The target is a DUF2188 domain-containing protein.

Target sequence: MKKKLDDVWTVVYKDHDEEPMAFSYYSKTDAEIAKQTIEKSNGTQLVNEKEEVVGHIHLDWVYLIQGRLIKTD

Starting nanobody, numbered sequentially along the chain: QVQLQESGGGLVQAGGSLRLSCAASGTTLRIYDMGWYRQAPGKEREFVATISRGGSTNYADSVKGRFTISRDNAKNTVYLQMNSLKPEDTAVYYCAVSFPLRPSGSYALYYWGQGTQVTVSS

Computed backbone of the complex, before any changes:
Amino acid sequence: MKKKLDDVWTVVYKDHDEEPMAFSYYSKTDAEIAKQTIEKSNGTQLVNEKEEVVGHIHLDWVYLIQGRLIKTD
Amino acid sequence: QVQLQESGGGLVQAGGSLRLSCAASGTTLRIYDMGWYRQAPGKEREFVATISRGGSTNYADSVKGRFTISRDNAKNTVYLQMNSLKPEDTAVYYCAVSFPLRPSGSYALYYWGQGTQVTVSS
């Protein structure tokens, strides 16, 4: 059986006041770590690069989804 | 938990070079943006350099051409090569990791190391 080198692992999440966002990784392990990182941020302060508080994270949901990257043309 | 440990600081004469290292434990660095910041006595902490998880770099104007940030994901380490050091580079240098969570680029989970002292004498 051929390896599926085009498999991607996408973490999709909804911060309550924001539109949903996603990060995709070729490594399932990286995606799992990213999902845990996002989950741990729930209820924490958001900061900018100057360490100024600009808000708080309020997650409605976080999912890890297996997908496939399809190259067109 | 993510823990960051800086090393490589010390006393150096103006015009000299140092290489700082920041070793991470408790996670893999390849999913994070990384940065170096510094704080001189009596001053606010300031941005020095960043490297994205994709390898893109950005530098403060005061260090462009003299400092180089790099990462070695296999060693779970980020580096700052500092050349042509000046007395005004004297500061405690901190490495930091961040993970942008909003389309605006705002970060959560901003972890800091303990810092390493760099002293540049004239």
């Amino acid at each position: 059986m051929k390896k599926k080198l085009d498999d991607v692992w996408t973490v999709v999440y909804k911060d309550h006041d924001e539109e949903p966002m996603a990060f995709s990784y070729y490594s399932k392990t990286d995606a799992e770590i990213a999902k845990q990182t996002i989950e741990k941020s729930n209820g924490t302060q958001l900061v900018n690069e100057k360490e100024e508080v600009v808000g708080h994270i309020h997650l409605d949901w976080v999912y890890l989804i297996q997908g496939r990257l399809i190259k067109t043309d | 938990q993510v823990q960051l440990q800086e090393s490589g600081g010390g006393l150096v004469q103006a015009g000299g070079s140092l290489r700082l290292s920041c070793a991470a434990s408790g996670t893999t660095l390849r999913i994070y943006d990384m940065g170096w910041y510094r704080q001189a006595p009596g001053k606010e902490r300031e941005f020095v350099a960043t490297i994205s998880r994709g390898g893109s770099t950005n530098y403060a104007d005061s260090v462009k051409g003299r400092f180089t940030i790099s990462r070695d994901n296999a060693k779970n380490t980020v580096y700052l090569q500092m050349n042509s050091l000046k007395p005004e580079d004297t500061a405690v240098y901190y490495c930091a990791v961040s993970f942008p969570l909003r389309p605006s680029g705002s970060y959560a989970l901003y972890y800091w190391g303990q810092g390493t002292q760099v002293t540049v004498s004239s």

All structures and binding outcomes here are computed, not measured at the bench.

Given T28I and L109S, the first mutant is expected to bind more weakly than the starting nanobody. Originally, Thr28 in CDR1 rests on target Ile33, and Leu109 in CDR3 lies against target Thr37, Lys40 and Ser41. The mutant cannot be placed reliably, but serine probably covers less of that helix than leucine. The starting design remains the parent sequence, which only an improved mutant replaces.

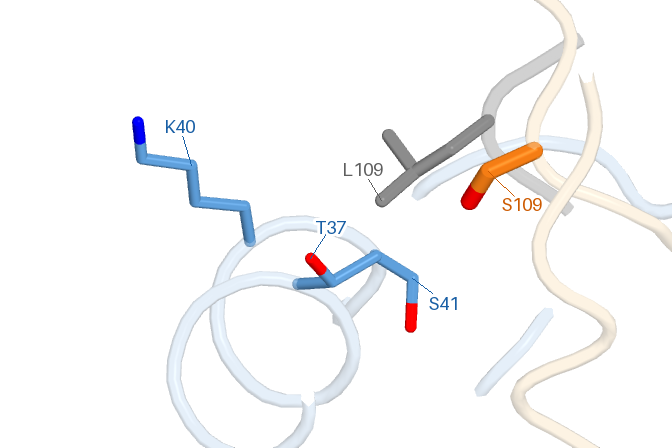
L109S laid onto the earlier pose beside target Thr37, Lys40 and Ser41, with the old side chain gray, the new orange and the target's residues blue. Only one of the repeated predictions is pictured each time, with dashes for its possible hydrogen bonds; the text goes by what most predictions agree on, which may be fewer bonds.

R30K with S106A makes predicted binding stronger. Lys30 keeps arginine's salt bridge to target Asp30, while Ala106 grazes target Leu46 and Val47, as serine did, and now Val54 too. A methyl may suit that greasy patch better than a hydroxyl, though neither change is tested alone. Target Val47 trades binder Tyr110 for Tyr107 as a packing partner. Both changes enter the parent sequence.

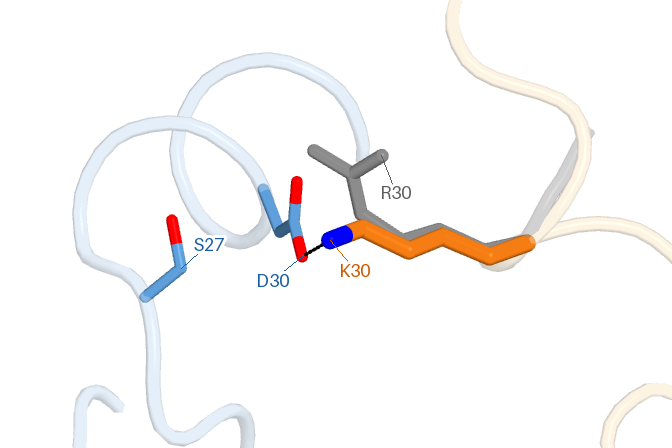
R30K with target Ser27 and Asp30.

Introduced into the parent sequence, T28I and F99L produce a large predicted loss in binding. Binder Thr28 is now peripheral, whereas Phe99 sits among target Phe23, Ala34, Thr37 and Ile38. No dependable pose emerges, but leucine may fail to fill the space the ring occupies between strand and helix.

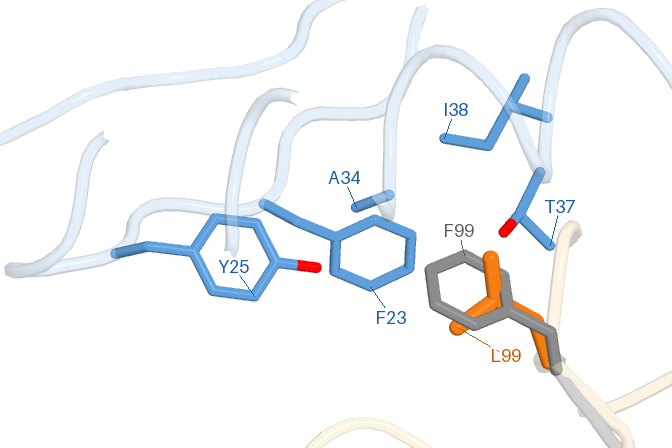
F99L among target Phe23, Tyr25, Ala34, Thr37 and Ile38.

What Y32N and Y107I produce is much weaker predicted binding. In the parent sequence, Tyr32 leans on target Thr37 and hydrogen-bonds to it, and Tyr107 lies against target Val47, pairing backbone to backbone. The mutant's placement is uncertain, so the cost of losing both rings is an inference.

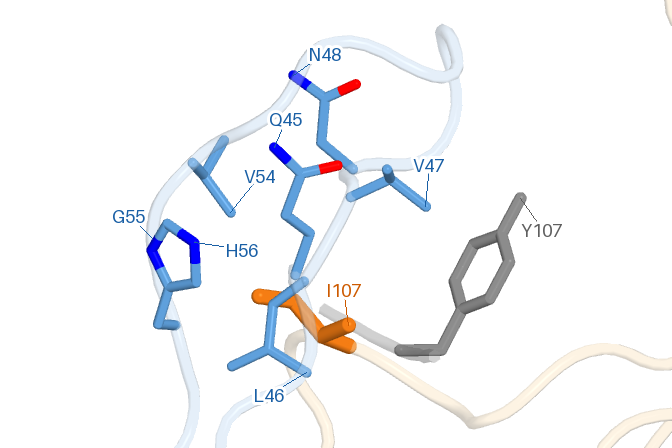
Y107I laid onto the earlier pose, near target Leu46, Val47, Asn48 and Val54.

The mutant carrying A106F and Y111H is predicted to lose affinity. Binder Ala106 only brushes target Leu46, Val47 and Val54, and binder Tyr111 hardly reaches target Lys40. Phenylalanine might crowd the neighboring backbone pairing, but there is no trustworthy pose to confirm it.

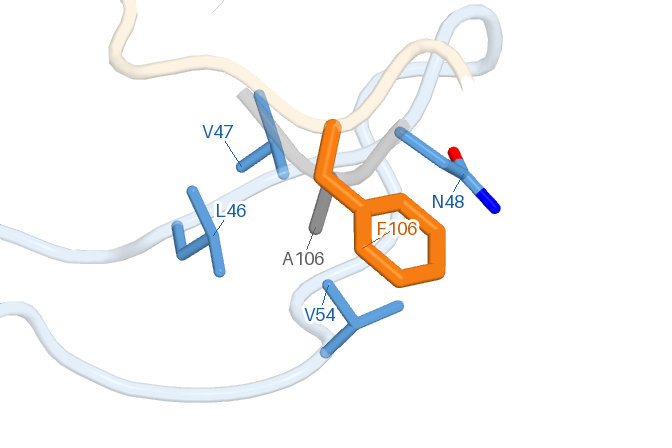
A106F beside target Leu46, Val47, Asn48 and Val54.

Together, T27F and A106I severely compromise predicted affinity. Both put larger hydrophobic groups where the binder made only glancing contact, Thr27 with target Ile33 and Ala106 with the patch around target Val47. The complex is not modelled with confidence; possibly one or both sites lack the room.

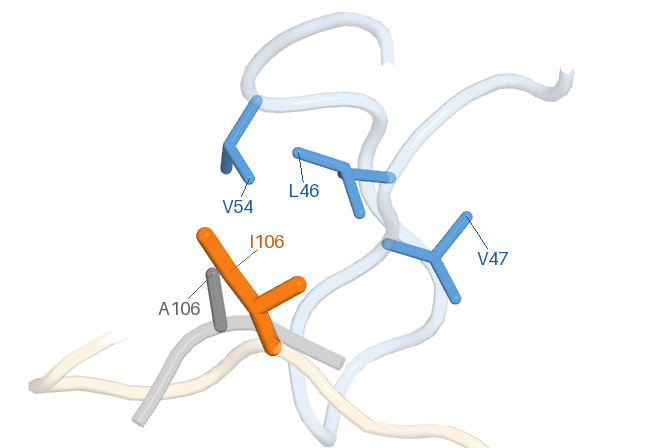
A106I beside target Leu46, Val47 and Val54.

With Y32N and P100I, the mutant is expected to fall short of the parent sequence. Asn32 loses the tyrosine's hold on target Thr37, and Ile100 skims target Phe23, where proline also skimmed Tyr13. The nanobody shifts: its Thr27 now hydrogen-bonds to target Thr37, its Lys30 loses the salt bridge, and its Ile31 slips off target Tyr25 and Ile33. Tyrosine, proline or both seem to keep the loops in register.

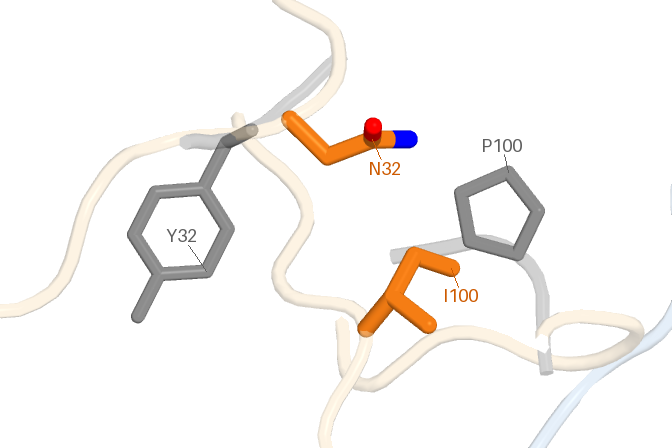
Y32N and P100I, with the old binder laid onto the new pose.

I31M with A106M makes modelled binding far weaker. Binder Ile31 normally nestles among target Tyr25, Asp30, Ile33 and Ala34, while binder Ala106 just meets the target's strands. Long, flexible methionine may fit either place poorly, though the mutant gives no reliable structure to inspect.

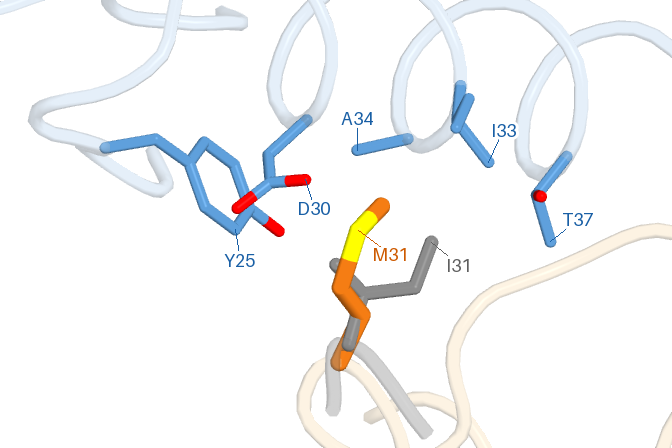
I31M among target Tyr25, Asp30, Ile33, Ala34 and Thr37.

Placed in the parent sequence, I31F and Y111P bring a large loss in computed binding, with no convincing pose. A ring may be too bulky for the niche that binder Ile31 fills against the target helix. Binder Tyr111 scarcely contacts target Lys40, so any harm from proline more likely comes from constraining the CDR3 backbone.

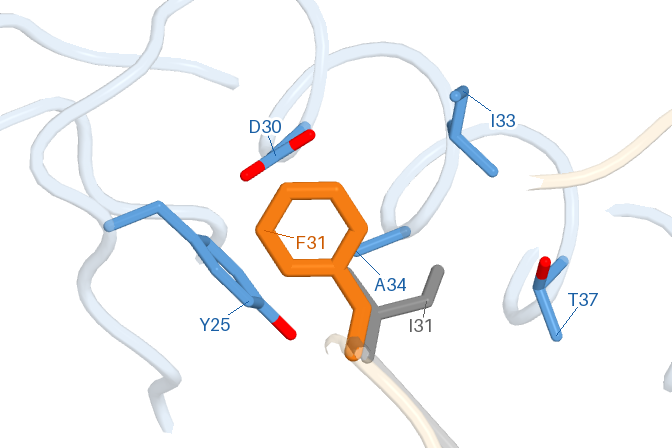
I31F laid onto the earlier pose, among target Tyr25, Asp30, Ile33 and Ala34.

What comes of R53K and F99I is weaker predicted binding. Arg53 in CDR2 only grazes target Phe23 and Tyr25, and lysine keeps its charge. Losing the binder's Phe99 ring from between target Phe23 and the helix looks the likelier cause, as with leucine, but the changes are paired and the pose is unresolved.

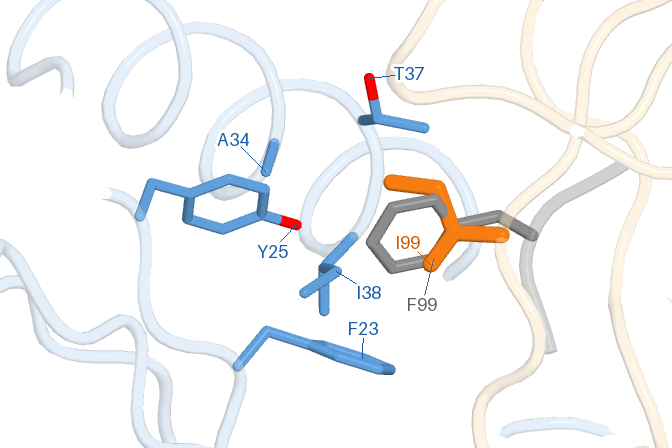
F99I among target Phe23, Tyr25, Ala34, Thr37 and Ile38.

The mutant with R53S and P100D loses predicted affinity and cannot be positioned with confidence. Both original residues touch the target only lightly, around its Phe23, so contacts explain little. Aspartate might loosen a loop that proline stiffens, or bring an unwelcome charge near the target's aromatic rings.

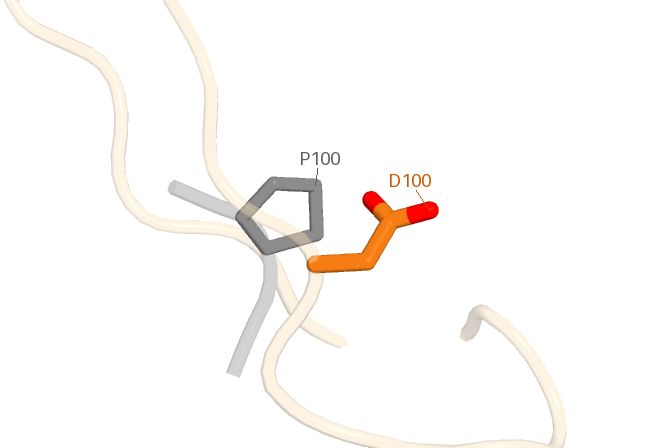
P100D, with no target residue close enough to be drawn.

K30R and R53S together boost predicted affinity. Arg30 retains the salt bridge to target Asp30, and Ser53 gives up arginine's faint contacts, so neither site obviously explains the gain. Elsewhere, binder Tyr110 and Tyr111 acquire hydrogen bonds to target Ser41 and Lys40, respectively. Since Ser53 is tolerated here, P100D becomes the main suspect in the previous mutant. Arg30 and Ser53 join the parent sequence.

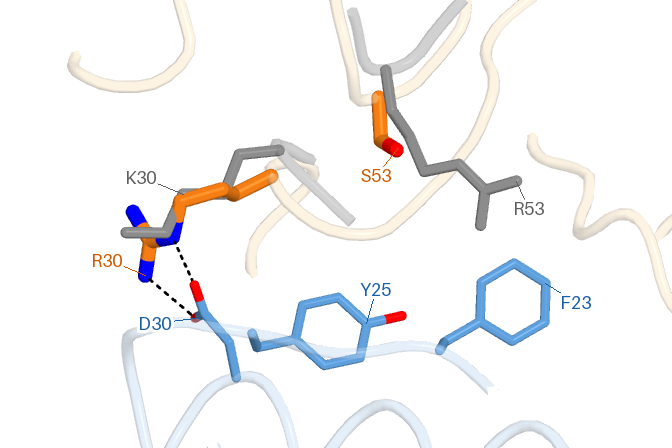
K30R and R53S with target Phe23, Tyr25 and Asp30.

Given P103R and A106S, the mutant is expected to bind less well than the parent sequence. Arg103 rests on target Met21 as proline did, and Ser106 brushes the same residues as alanine. Binder Leu101 exchanges packing against target Leu46 for Tyr13. These modest differences leave the cause unclear; a floppier loop or the returning hydroxyl could contribute.

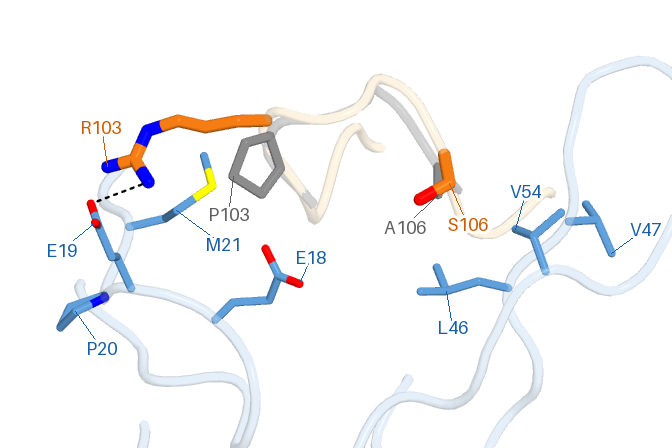
P103R and A106S with target Glu18, Met21, Leu46, Val47 and Val54.

P103Q with Y110R makes predicted binding much weaker. Gln103 lets go of target Met21. Arg110 abandons the tyrosine's contacts with target Thr37 and Ser41, hydrogen bond included, and hovers near target Asn48, Glu49 and Glu51 without forming a salt bridge. Binder Tyr107 also stops packing against target Val47, and new packing elsewhere apparently does not compensate.

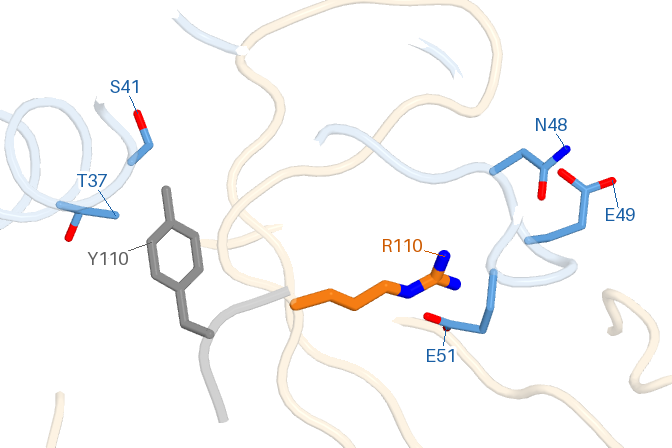
Y110R with target Thr37, Ser41, Asn48, Glu49 and Glu51.

Introducing Y32L and Y107F produces a large predicted drop in binding. Leucine cannot make the side-chain hydrogen bond from binder Tyr32 to target Thr37, whereas phenylalanine could in principle keep both packing and backbone pairing with target Val47. That points toward position 32, but without a credible pose the hydroxyl of binder Tyr107 cannot be dismissed.

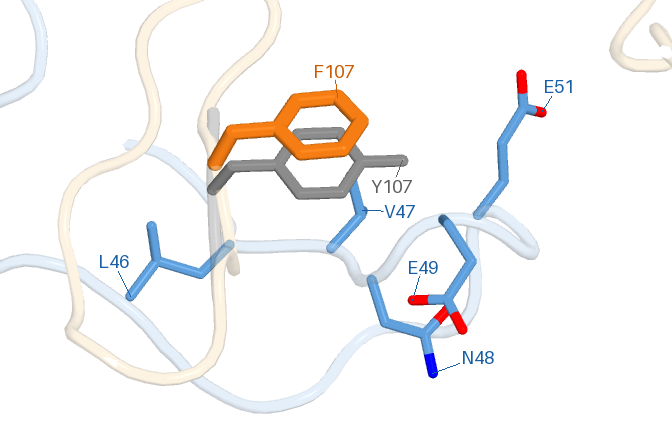
Y107F near target Leu46, Val47, Asn48, Glu49 and Glu51.

What A106R and Y111V yield is far weaker modelled binding. Arg106 reaches beyond alanine's hydrophobic patch to form a salt bridge with target Glu49, but binder Tyr107 loses its backbone bond to target Val47. Val111 also forfeits the tyrosine's hydrogen bond to target Lys40. The new charge pair seems a poor trade, and every bulky residue tried at 106 has accompanied a loss.

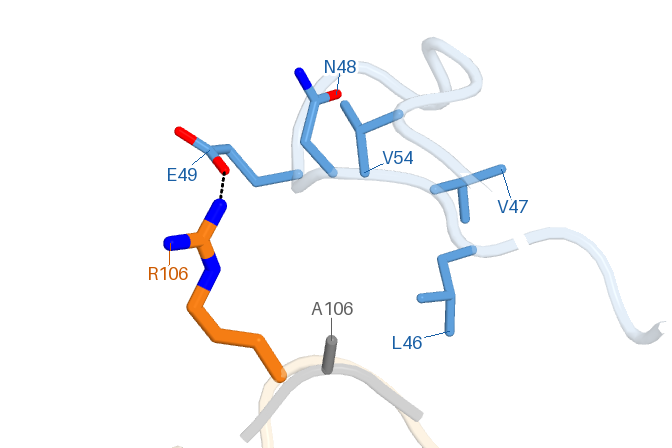
A106R with target Leu46, Val47, Asn48, Glu49 and Val54.

The mutant bearing A108T and Y110L is predicted to gain affinity. Where alanine merely skirted the target strand, Thr108 hydrogen-bonds to target Thr44 and the backbone of Gln45. Leu110 stays against target Thr37 but gives up Ser41, and binder Leu101 regains its packing with target Tyr13. The added hydroxyl is a plausible source of the gain, though leucine may share in it. Both changes are kept.

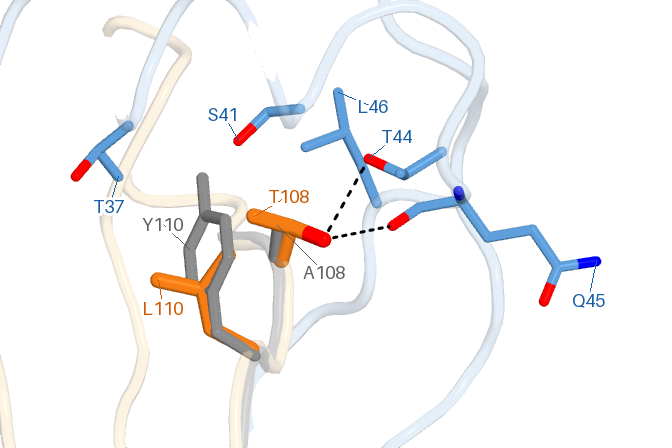
A108T and Y110L with target Thr37, Ser41, Thr44, Gln45 and Leu46.

L101Q and Y107R sharply compromise predicted affinity. Both retain their backbone bonds, to target Tyr13 and Val47 respectively, and add hydrogen bonds, to target Ser41 and the backbone of Asn48. However, Gln101 lacks leucine's packing against target Tyr13 and Ile38, and Arg107 lacks the ring's packing against target Val47. Polar bonds apparently cannot replace that hydrophobic burial.

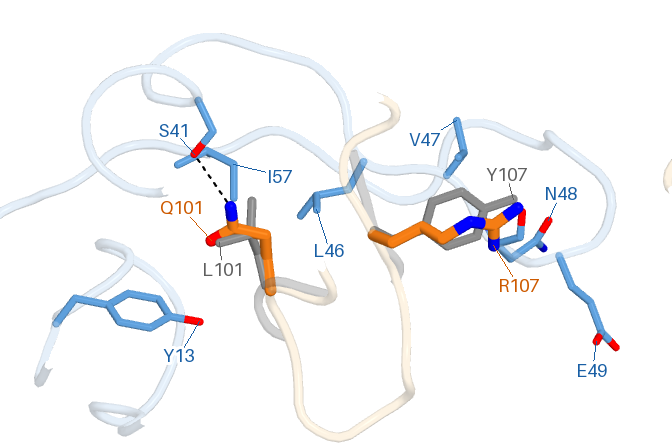
L101Q and Y107R with target Tyr13, Ser41, Leu46, Val47, Asn48 and Ile57.

The best design overall therefore carries R53S, S106A, A108T and Y110L, with position 30 back at its original arginine. It is predicted to bind far better than the starting nanobody, although confidence in its interface is only moderate.

Final sequence: QVQLQESGGGLVQAGGSLRLSCAASGTTLRIYDMGWYRQAPGKEREFVATISSGGSTNYADSVKGRFTISRDNAKNTVYLQMNSLKPEDTAVYYCAVSFPLRPSGAYTLLYWGQGTQVTVSS

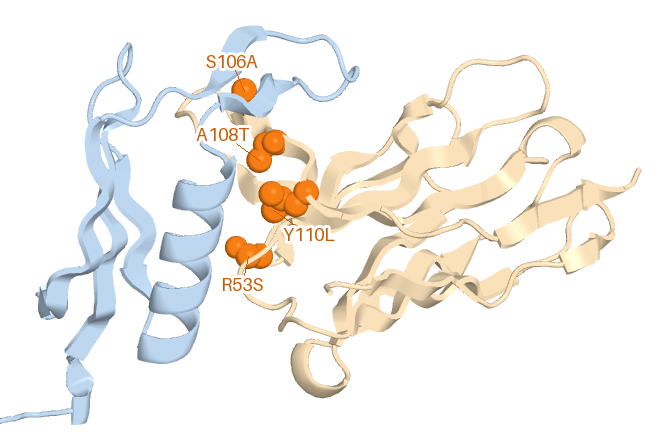
The whole final complex, with the target pale blue, the binder pale orange and side chains that differ from the start as orange spheres.

The predictions favor a binder that covers the target's helix and adjoining strands with well-fitted hydrophobic side chains. In CDR1, that means branched Ile31 against the helix and Tyr32 offering both ring and hydroxyl to target Thr37. In CDR3, it means aromatic Phe99 between target Phe23 and the helix, Leu101 among target Tyr13, Ile38, Leu46 and Ile57, and Leu110 on target Thr37. Along the target strand, the favored binder arrangement is a small Ala106, Tyr107 paired with the target's backbone, and a short hydrogen-bonding side chain such as Thr108.

Around this core, positive binder residues meet target acids: arginine or lysine at 30 with Asp30, Arg102 with Asp15 and Glu18, and framework Arg45 with Glu51. Binder position 53 appears to need no contact at all.

Because the changes always came in pairs, each single-site preference is an inference. With that caution, the predictions argue against adding bulk at binder position 106, reshaping Ile31 or Phe99, replacing Tyr32 or the prolines at 100 and 103, and giving up hydrophobic packing or backbone pairing in exchange for an extra polar contact.